# Side-chain substitutions in a minibinder against a fibronectin type-III domain-containing protein

The site posed a mixed chemical problem: aromatic rings and prolines, which offer nonpolar surface, lay beside charged and amide side chains, which need polar partners when they lose contact with water. It belonged to a fibronectin type-III domain-containing protein from Plakobranchidae, and the sequence used may represent only one domain. Every structure and effect described here was predicted, and none came from a binding measurement.

Target sequence: MSHKYLTYAGCPENEEIERPRNYVEMISGIDTWAMYGIRISATDPDNHGSLSVNLGSPVVLRVAVQVMRDPQKAPQCIFAYCWTNIKTEDNPCGIWKEIFLPFIPCESSTVHGDENILQYIYQGYVMPINSSTYRVTFLLKWNHLMVWLNDFRDDGFVNVL

Starting minibinder, 63 residues: MASFMYKGRPLEEYSEKELDAILAFHRQQLAQMEEGSDAHDREKLRRLIENLEAARERARRRQ

This is the structural model for those sequences.
Amino acid sequence: MSHKYLTYAGCPENEEIERPRNYVEMISGIDTWAMYGIRISATDPDNHGSLSVNLGSPVVLRVAVQVMRDPQKAPQCIFAYCWTNIKTEDNPCGIWKEIFLPFIPCESSTVHGDENILQYIYQGYVMPINSSTYRVTFLLKWNHLMVWLNDFRDDGFVNVL
Amino acid sequence: MASFMYKGRPLEEYSEKELDAILAFHRQQLAQMEEGSDAHDREKLRRLIENLEAARERARRRQ
């Protein structure tokens, strides 16, 4: 049996493990909007580019999820996560870990000009302990579907100065 | 503010009234999850609610 990530009790600070390979059948290459009326989009900063923050400031991890209006796509049915190697107090070795992104109701809205498309905002945070360049990627879970932003093709980057 | 942040701000910056509203929403979110929903998702939401509850108690003591 292959373990993608082994327990890292005592992981050396300068050693990083490979990002977990998600075996969700990403419905890769399938336009999830056309199939299911759901998609993840980056807002800002661009999750294809880089975000810079000063050490001592939180890194904001934020995605927008657009859905066709449907009771089966209400916020209680949709969960978002960030996976990242950012080093924090409780993850000093920078093992790739999941960060929960809560749904933020007061920032969710209808998409401008289309009352049938809703936009949900999911946002979480981490507190880096070291200056470095880190990577982030985002996952949406809806029912049995898992959708990675950019189908695992590119990570976002976070520069902690 | 090392413990937890919500919407870009430390929980300590929210008033008890603001935290009550946030809690009401997420408690409803949890209650509306289907029984077959992913246990991991449910646990993460429960932990969020617990953090919000602790913050509300701290806010009450400040007022």

The binder met the target through an N-terminal loop, two helices and the loop joining them. Each design was made from, and compared with, the best one so far, called the reference. All substitutions were in the binder.

Design 1. His40Lys was predicted to weaken binding greatly. In helix 2, His40 had rested against target Tyr81 and Glu98 and hydrogen-bonded to the latter. The variant could not be placed reliably on the target. Although lysine can pair with glutamate, its long, flexible chain may have been a poor replacement for the compact ring.

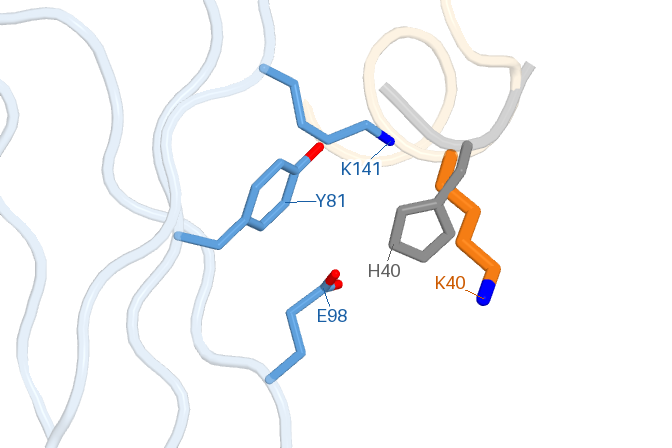
His40Lys laid onto the reference pose, with the old side chain in gray, the new one in orange and target Tyr81, Glu98 and Lys141 in blue. Dashes in these pictures mark polar contacts in a single prediction; some don't hold up in repeat predictions, and the text doesn't count them.

Design 2. With Lys44Gly, computed binding went down sharply. Lys44, in helix 2, had formed a salt bridge with target Glu98 while lying against target Tyr81 and Phe100. No dependable binding mode emerged for the variant. Glycine could supply neither interaction and may also have loosened the helix.

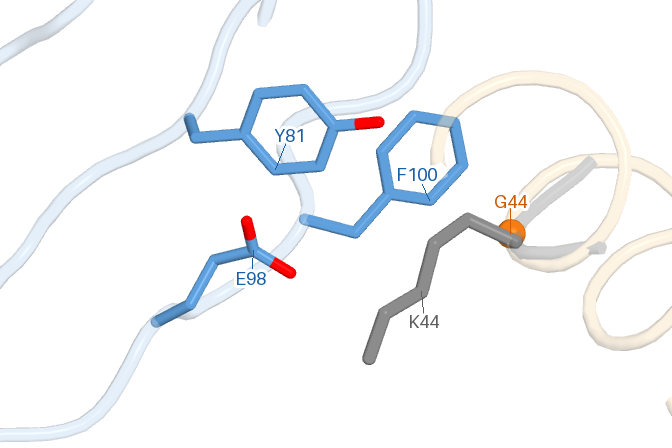
Lys44Gly laid onto the reference pose, beside target Tyr81, Glu98 and Phe100.

Design 3. His26Phe improved the modelled interface, and this design became the reference. His26, in helix 1, had only grazed target Phe103 and Pro105, whereas phenylalanine settled against target Pro102. A nonpolar aromatic face suits a proline ring, which plausibly explained the gain. Nearby, binder Phe25 exchanged its contact with target Pro105 for one with Gln76.

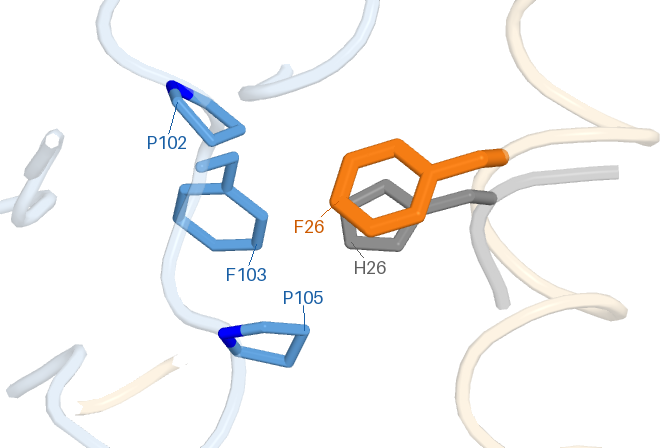
His26Phe with target Pro102, Phe103 and Pro105.

Design 4. Phe25Tyr was predicted to be harmful. This helix 1 ring stayed on target Phe103 but traded Gln76 for Pro105. The added hydroxyl may have favored that shift, though the contacts gave no clear reason for the loss.

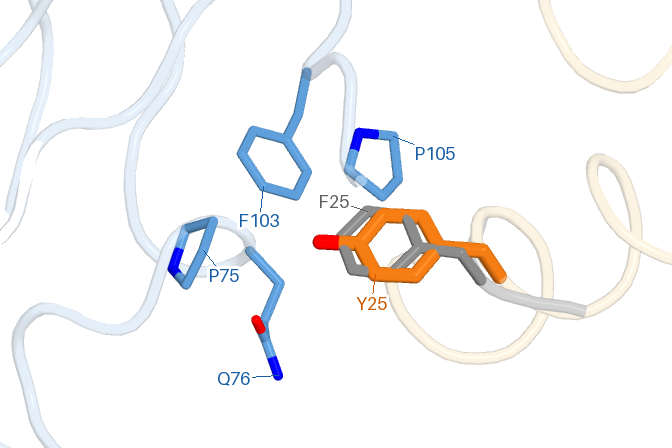
Phe25Tyr with target Pro75, Gln76, Phe103 and Pro105.

Design 5. Computed binding went up with Leu48Phe, which was carried forward. Both side chains reached from helix 2 to target Phe100 and Pro102, and the broader aromatic ring probably covered this nonpolar patch more fully. Binder Asp41 also regained close contact with target Tyr81.

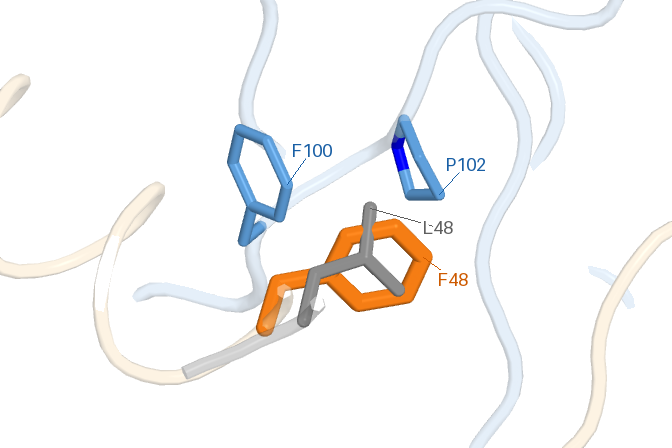
Leu48Phe with target Phe100 and Pro102.

Design 6. Glu12Ser was predicted to be harmless but brought no gain, so it was not kept. Neither residue at this loop position made lasting contact with the target, consistent with the charge there mattering little.

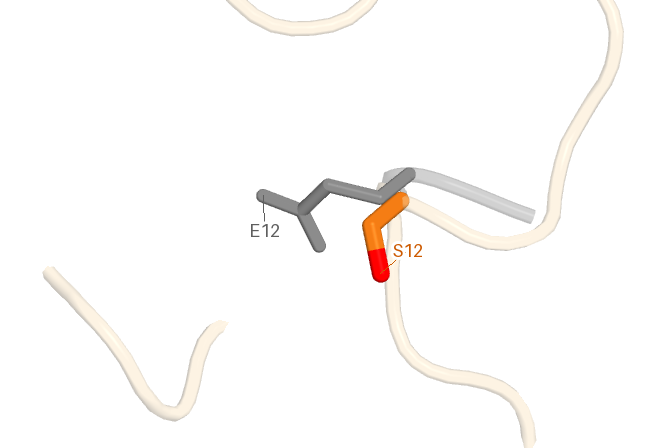
Glu12Ser, with no target residue near enough to be drawn.

Design 7. Tyr6Phe, Lys7Gln, Phe26Ile and Leu45Asn together made the modelled interface deteriorate severely. The binder adopted a different pose, with loop residues 6 and 7 moving from target Ile104 toward Pro75. Phe6 lacked the hydroxyl of Tyr6, and the hydrogen bond to the target Phe103 backbone disappeared. Binder Asn45 bonded to that backbone instead, while the leucine's contact with target Phe79 was lost. No single substitution could be blamed.

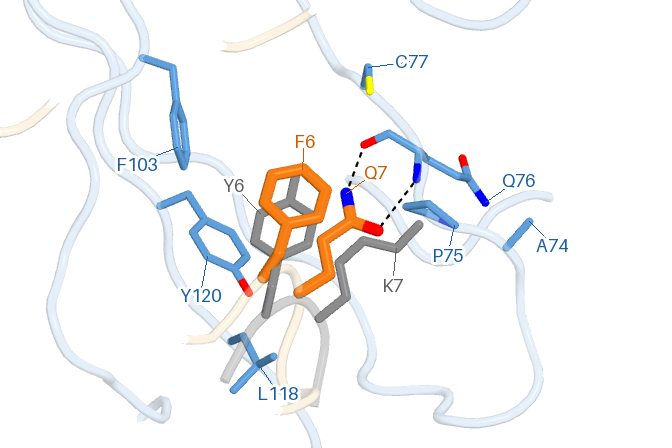
Lys7Gln and Tyr6Phe, with the reference laid onto the new pose, near target Pro75, Gln76, Phe103 and Tyr120.

Design 8. Phe25Asn was predicted to be very harmful. The helix 1 ring had lain against target Gln76 and Phe103, but the small, polar asparagine merely brushed Pro105. Binder Tyr6 also lost its hydrogen bond to the target backbone, and binder Gln29 left target Phe79, suggesting that the ring helped seat its neighbors.

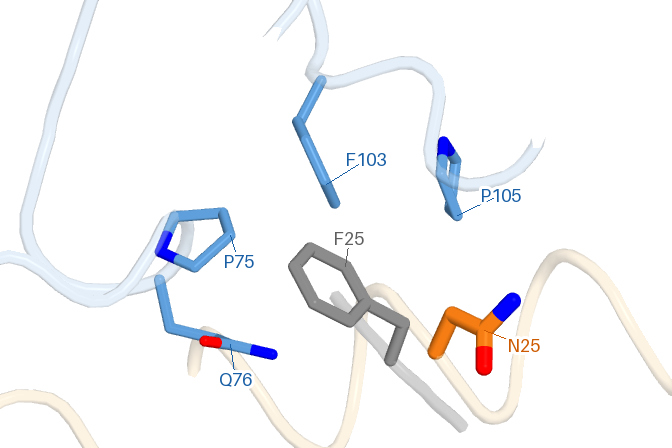
Phe25Asn with target Pro75, Gln76, Phe103 and Pro105.

Design 9. Combining Phe25Ala, Phe26Tyr, Lys44Met and Phe48Met sent computed binding far down. Both methionines kept their predecessors' nonpolar contacts, but Met44 could not form the salt bridge to target Glu98. Ala25 touched target Pro105 in place of Gln76 and Phe103, and binder Tyr26 replaced Tyr6 in hydrogen-bonding to the target Phe103 backbone. The missing charge at 44 and ring at 25 were plausible causes, although neither was isolated.

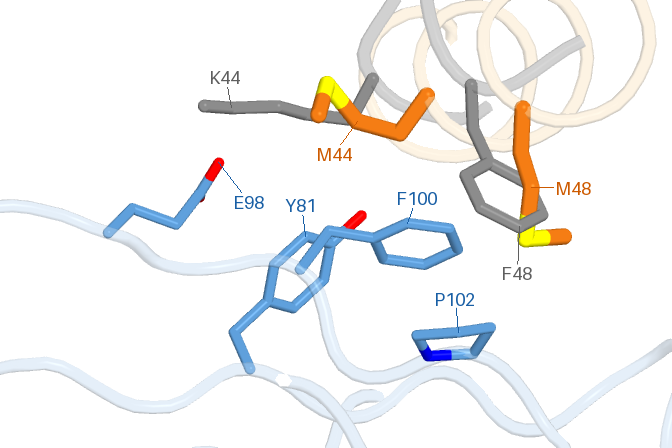
Lys44Met and Phe48Met with target Tyr81, Glu98, Phe100 and Pro102.

Design 10. Lys7Asn left computed binding essentially unchanged and was not retained. The shorter loop residue still met target Ile104 but no longer reached Cys106. Neither that contact nor the positive charge appeared essential.

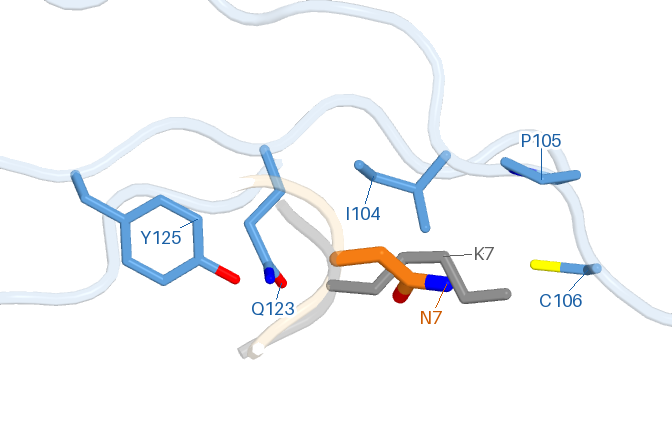
Lys7Asn with target Ile104, Pro105, Cys106, Gln123 and Tyr125.

Design 11. Phe25Tyr, now made in the reference containing Phe48, was predicted to be neutral and was not kept. This time tyrosine preserved the contacts with target Gln76 and Phe103, although binder Gln29 and Asp41 eased away from target Phe79 and Tyr81, respectively. Comparison with design 4 suggested that tolerance of the hydroxyl depended on the surrounding interface.

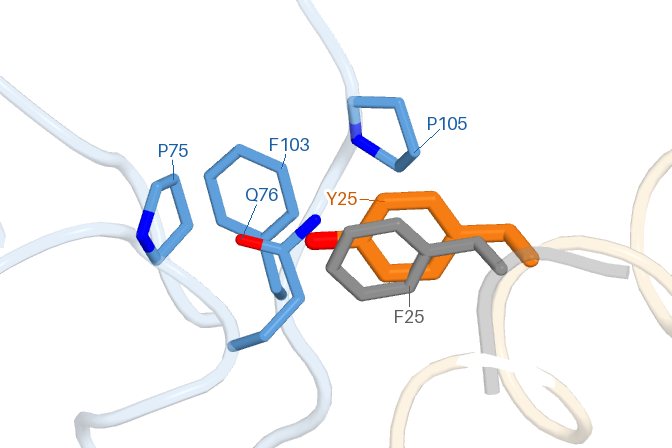
Phe25Tyr beside target Pro75, Gln76, Phe103 and Pro105.

Design 12. The modelled interface deteriorated markedly with Lys7Phe. The ring kept the lysine's contacts with target Ile104 and Cys106 and added Glu107, so lost contacts did not explain the result. A bulky hydrophobic group may have been poorly suited to a loop position beside a carboxylate.

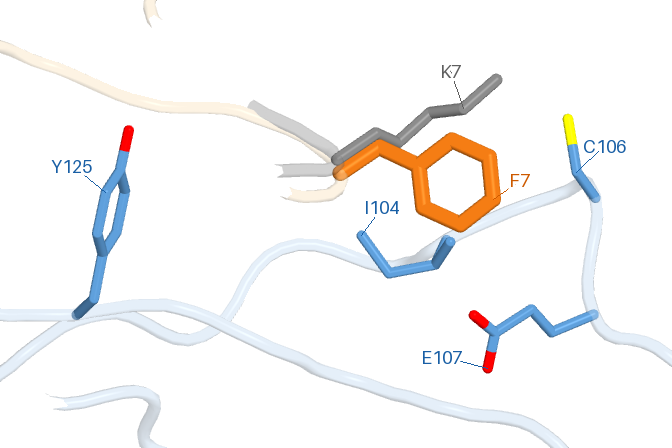
Lys7Phe with target Ile104, Cys106, Glu107 and Tyr125.

Design 13. Met1Gln, Ser3Ile, Lys7Gly and Gln32Asn were together predicted to strengthen binding, and all four entered the reference. Met1 had had no stable partner, whereas Gln1 lay against target Ile99 and Phe100, hydrogen-bonded to the Phe100 backbone and used its own backbone to bond to target Asp90. Binder Phe4, itself unchanged, gained contacts with target Pro58, Tyr125 and Val126. Position 3 stayed free of the target, Gly7 only skimmed target Ile104 and Tyr125, and position 32 remained at the fringe of target Gln76. A better-seated N-terminal loop probably explained the gain, but the credit could not be divided among the substitutions.

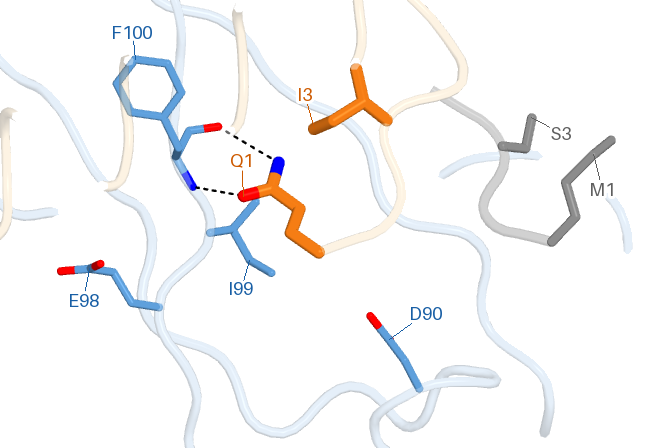
Met1Gln and Ser3Ile, with the earlier binder laid onto the new pose, near target Asp90, Glu98, Ile99 and Phe100.

Design 14. With Phe4Met, computed binding went down. The ring had covered target Pro58, Tyr125, Val126 and Met127, while the flexible methionine found no lasting contact. Binder Gln1 also lost its hydrogen bonds, suggesting that Phe4 anchored this end of the loop.

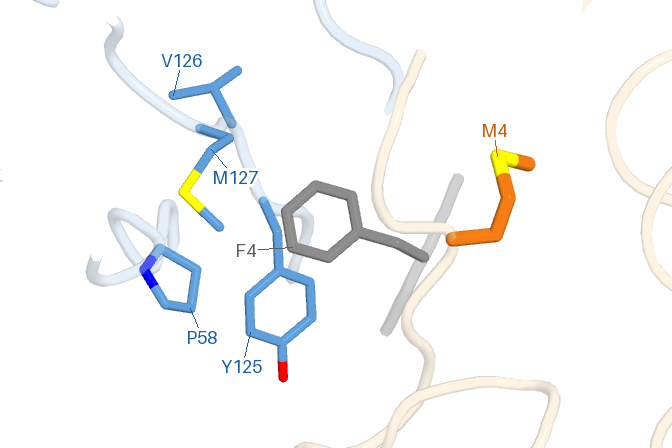
Phe4Met with target Pro58, Tyr125, Val126 and Met127.

Design 15. Leu45Thr was predicted to weaken binding severely. Leu45 had pressed against target Phe79 from helix 2, and the variant's placement was uncertain. Threonine is shorter, more polar and less favorable in a helix, any of which could have contributed.

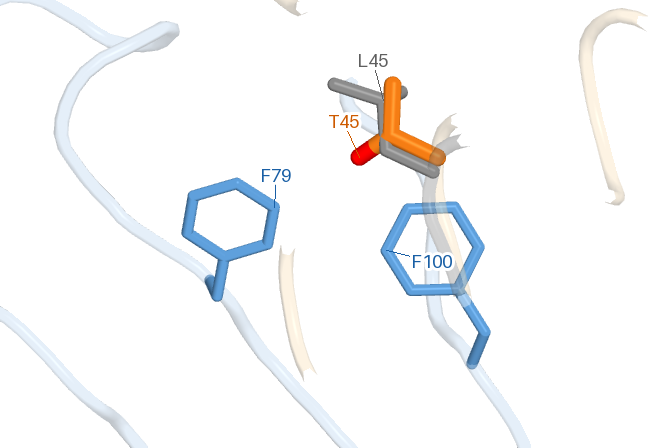
Leu45Thr laid onto the reference pose, beside target Phe79 and Phe100.

Design 16. Gln1Phe, Phe25Met, Phe26Tyr and Gln29Ser were jointly predicted to be very harmful. Position 1 lost its hold on the target, and binder Phe4 left target Pro58, Val126 and Met127. In helix 1, Met25 touched target Pro105 instead of Gln76, and Ser29 lacked the glutamine's hydrogen bond to the target Gln76 backbone. A new bond from binder Tyr26 to the target Phe103 backbone evidently did not compensate. The individual effects remained unresolved.

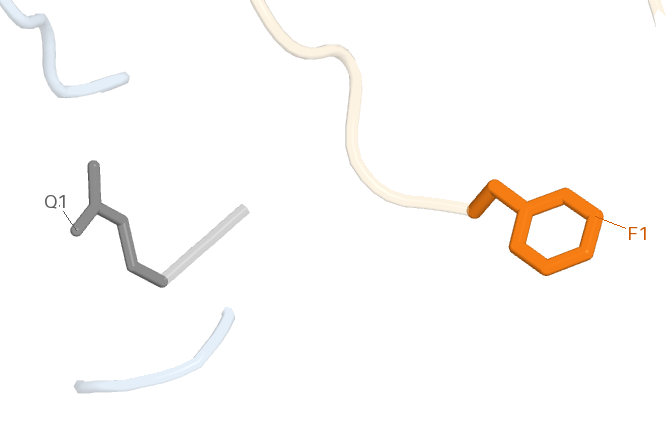
Gln1Phe, with the reference laid onto the new pose and no target residue near enough to be drawn.

Design 13 was the best overall, with a confidently modelled interface and computed binding far above that of the start. It carried Met1Gln, Ser3Ile, Lys7Gly, His26Phe, Gln32Asn and Leu48Phe.

Final sequence: QAIFMYGGRPLEEYSEKELDAILAFFRQQLANMEEGSDAHDREKLRRFIENLEAARERARRRQ

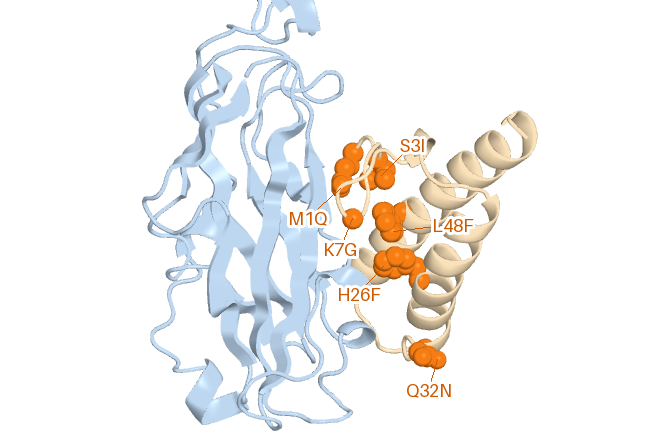
The final complex, with the target in pale blue, the binder in pale orange and side chains that differ from the start as orange spheres.

Overall, the predictions favored nonpolar side chains over the target's rings and prolines. Binder Phe26 met target Pro102, binder Phe48 covered target Phe100 and Pro102, and binder Leu45 lay on target Phe79. Position 25 favored phenylalanine against target Gln76 and Phe103, with tyrosine neutral at best. In the N-terminal loop, binder Phe4 suited the patch around target Pro58 and Tyr125.

The favored polar partners for target Glu98 were binder His40 and Lys44. The final model also paired binder Asp38 and Asp41 with target Lys141, and used binder Gln1, Tyr6 and Gln29 for hydrogen bonds to the target backbone, although none of these five was varied alone. Position 7 accepted asparagine, or glycine as part of a combination, and position 12 accepted serine. The predictions argued against small polar residues at 25 and 45, methionine at 4, phenylalanine at 7, lysine at 40 and removal of the side chain at 44.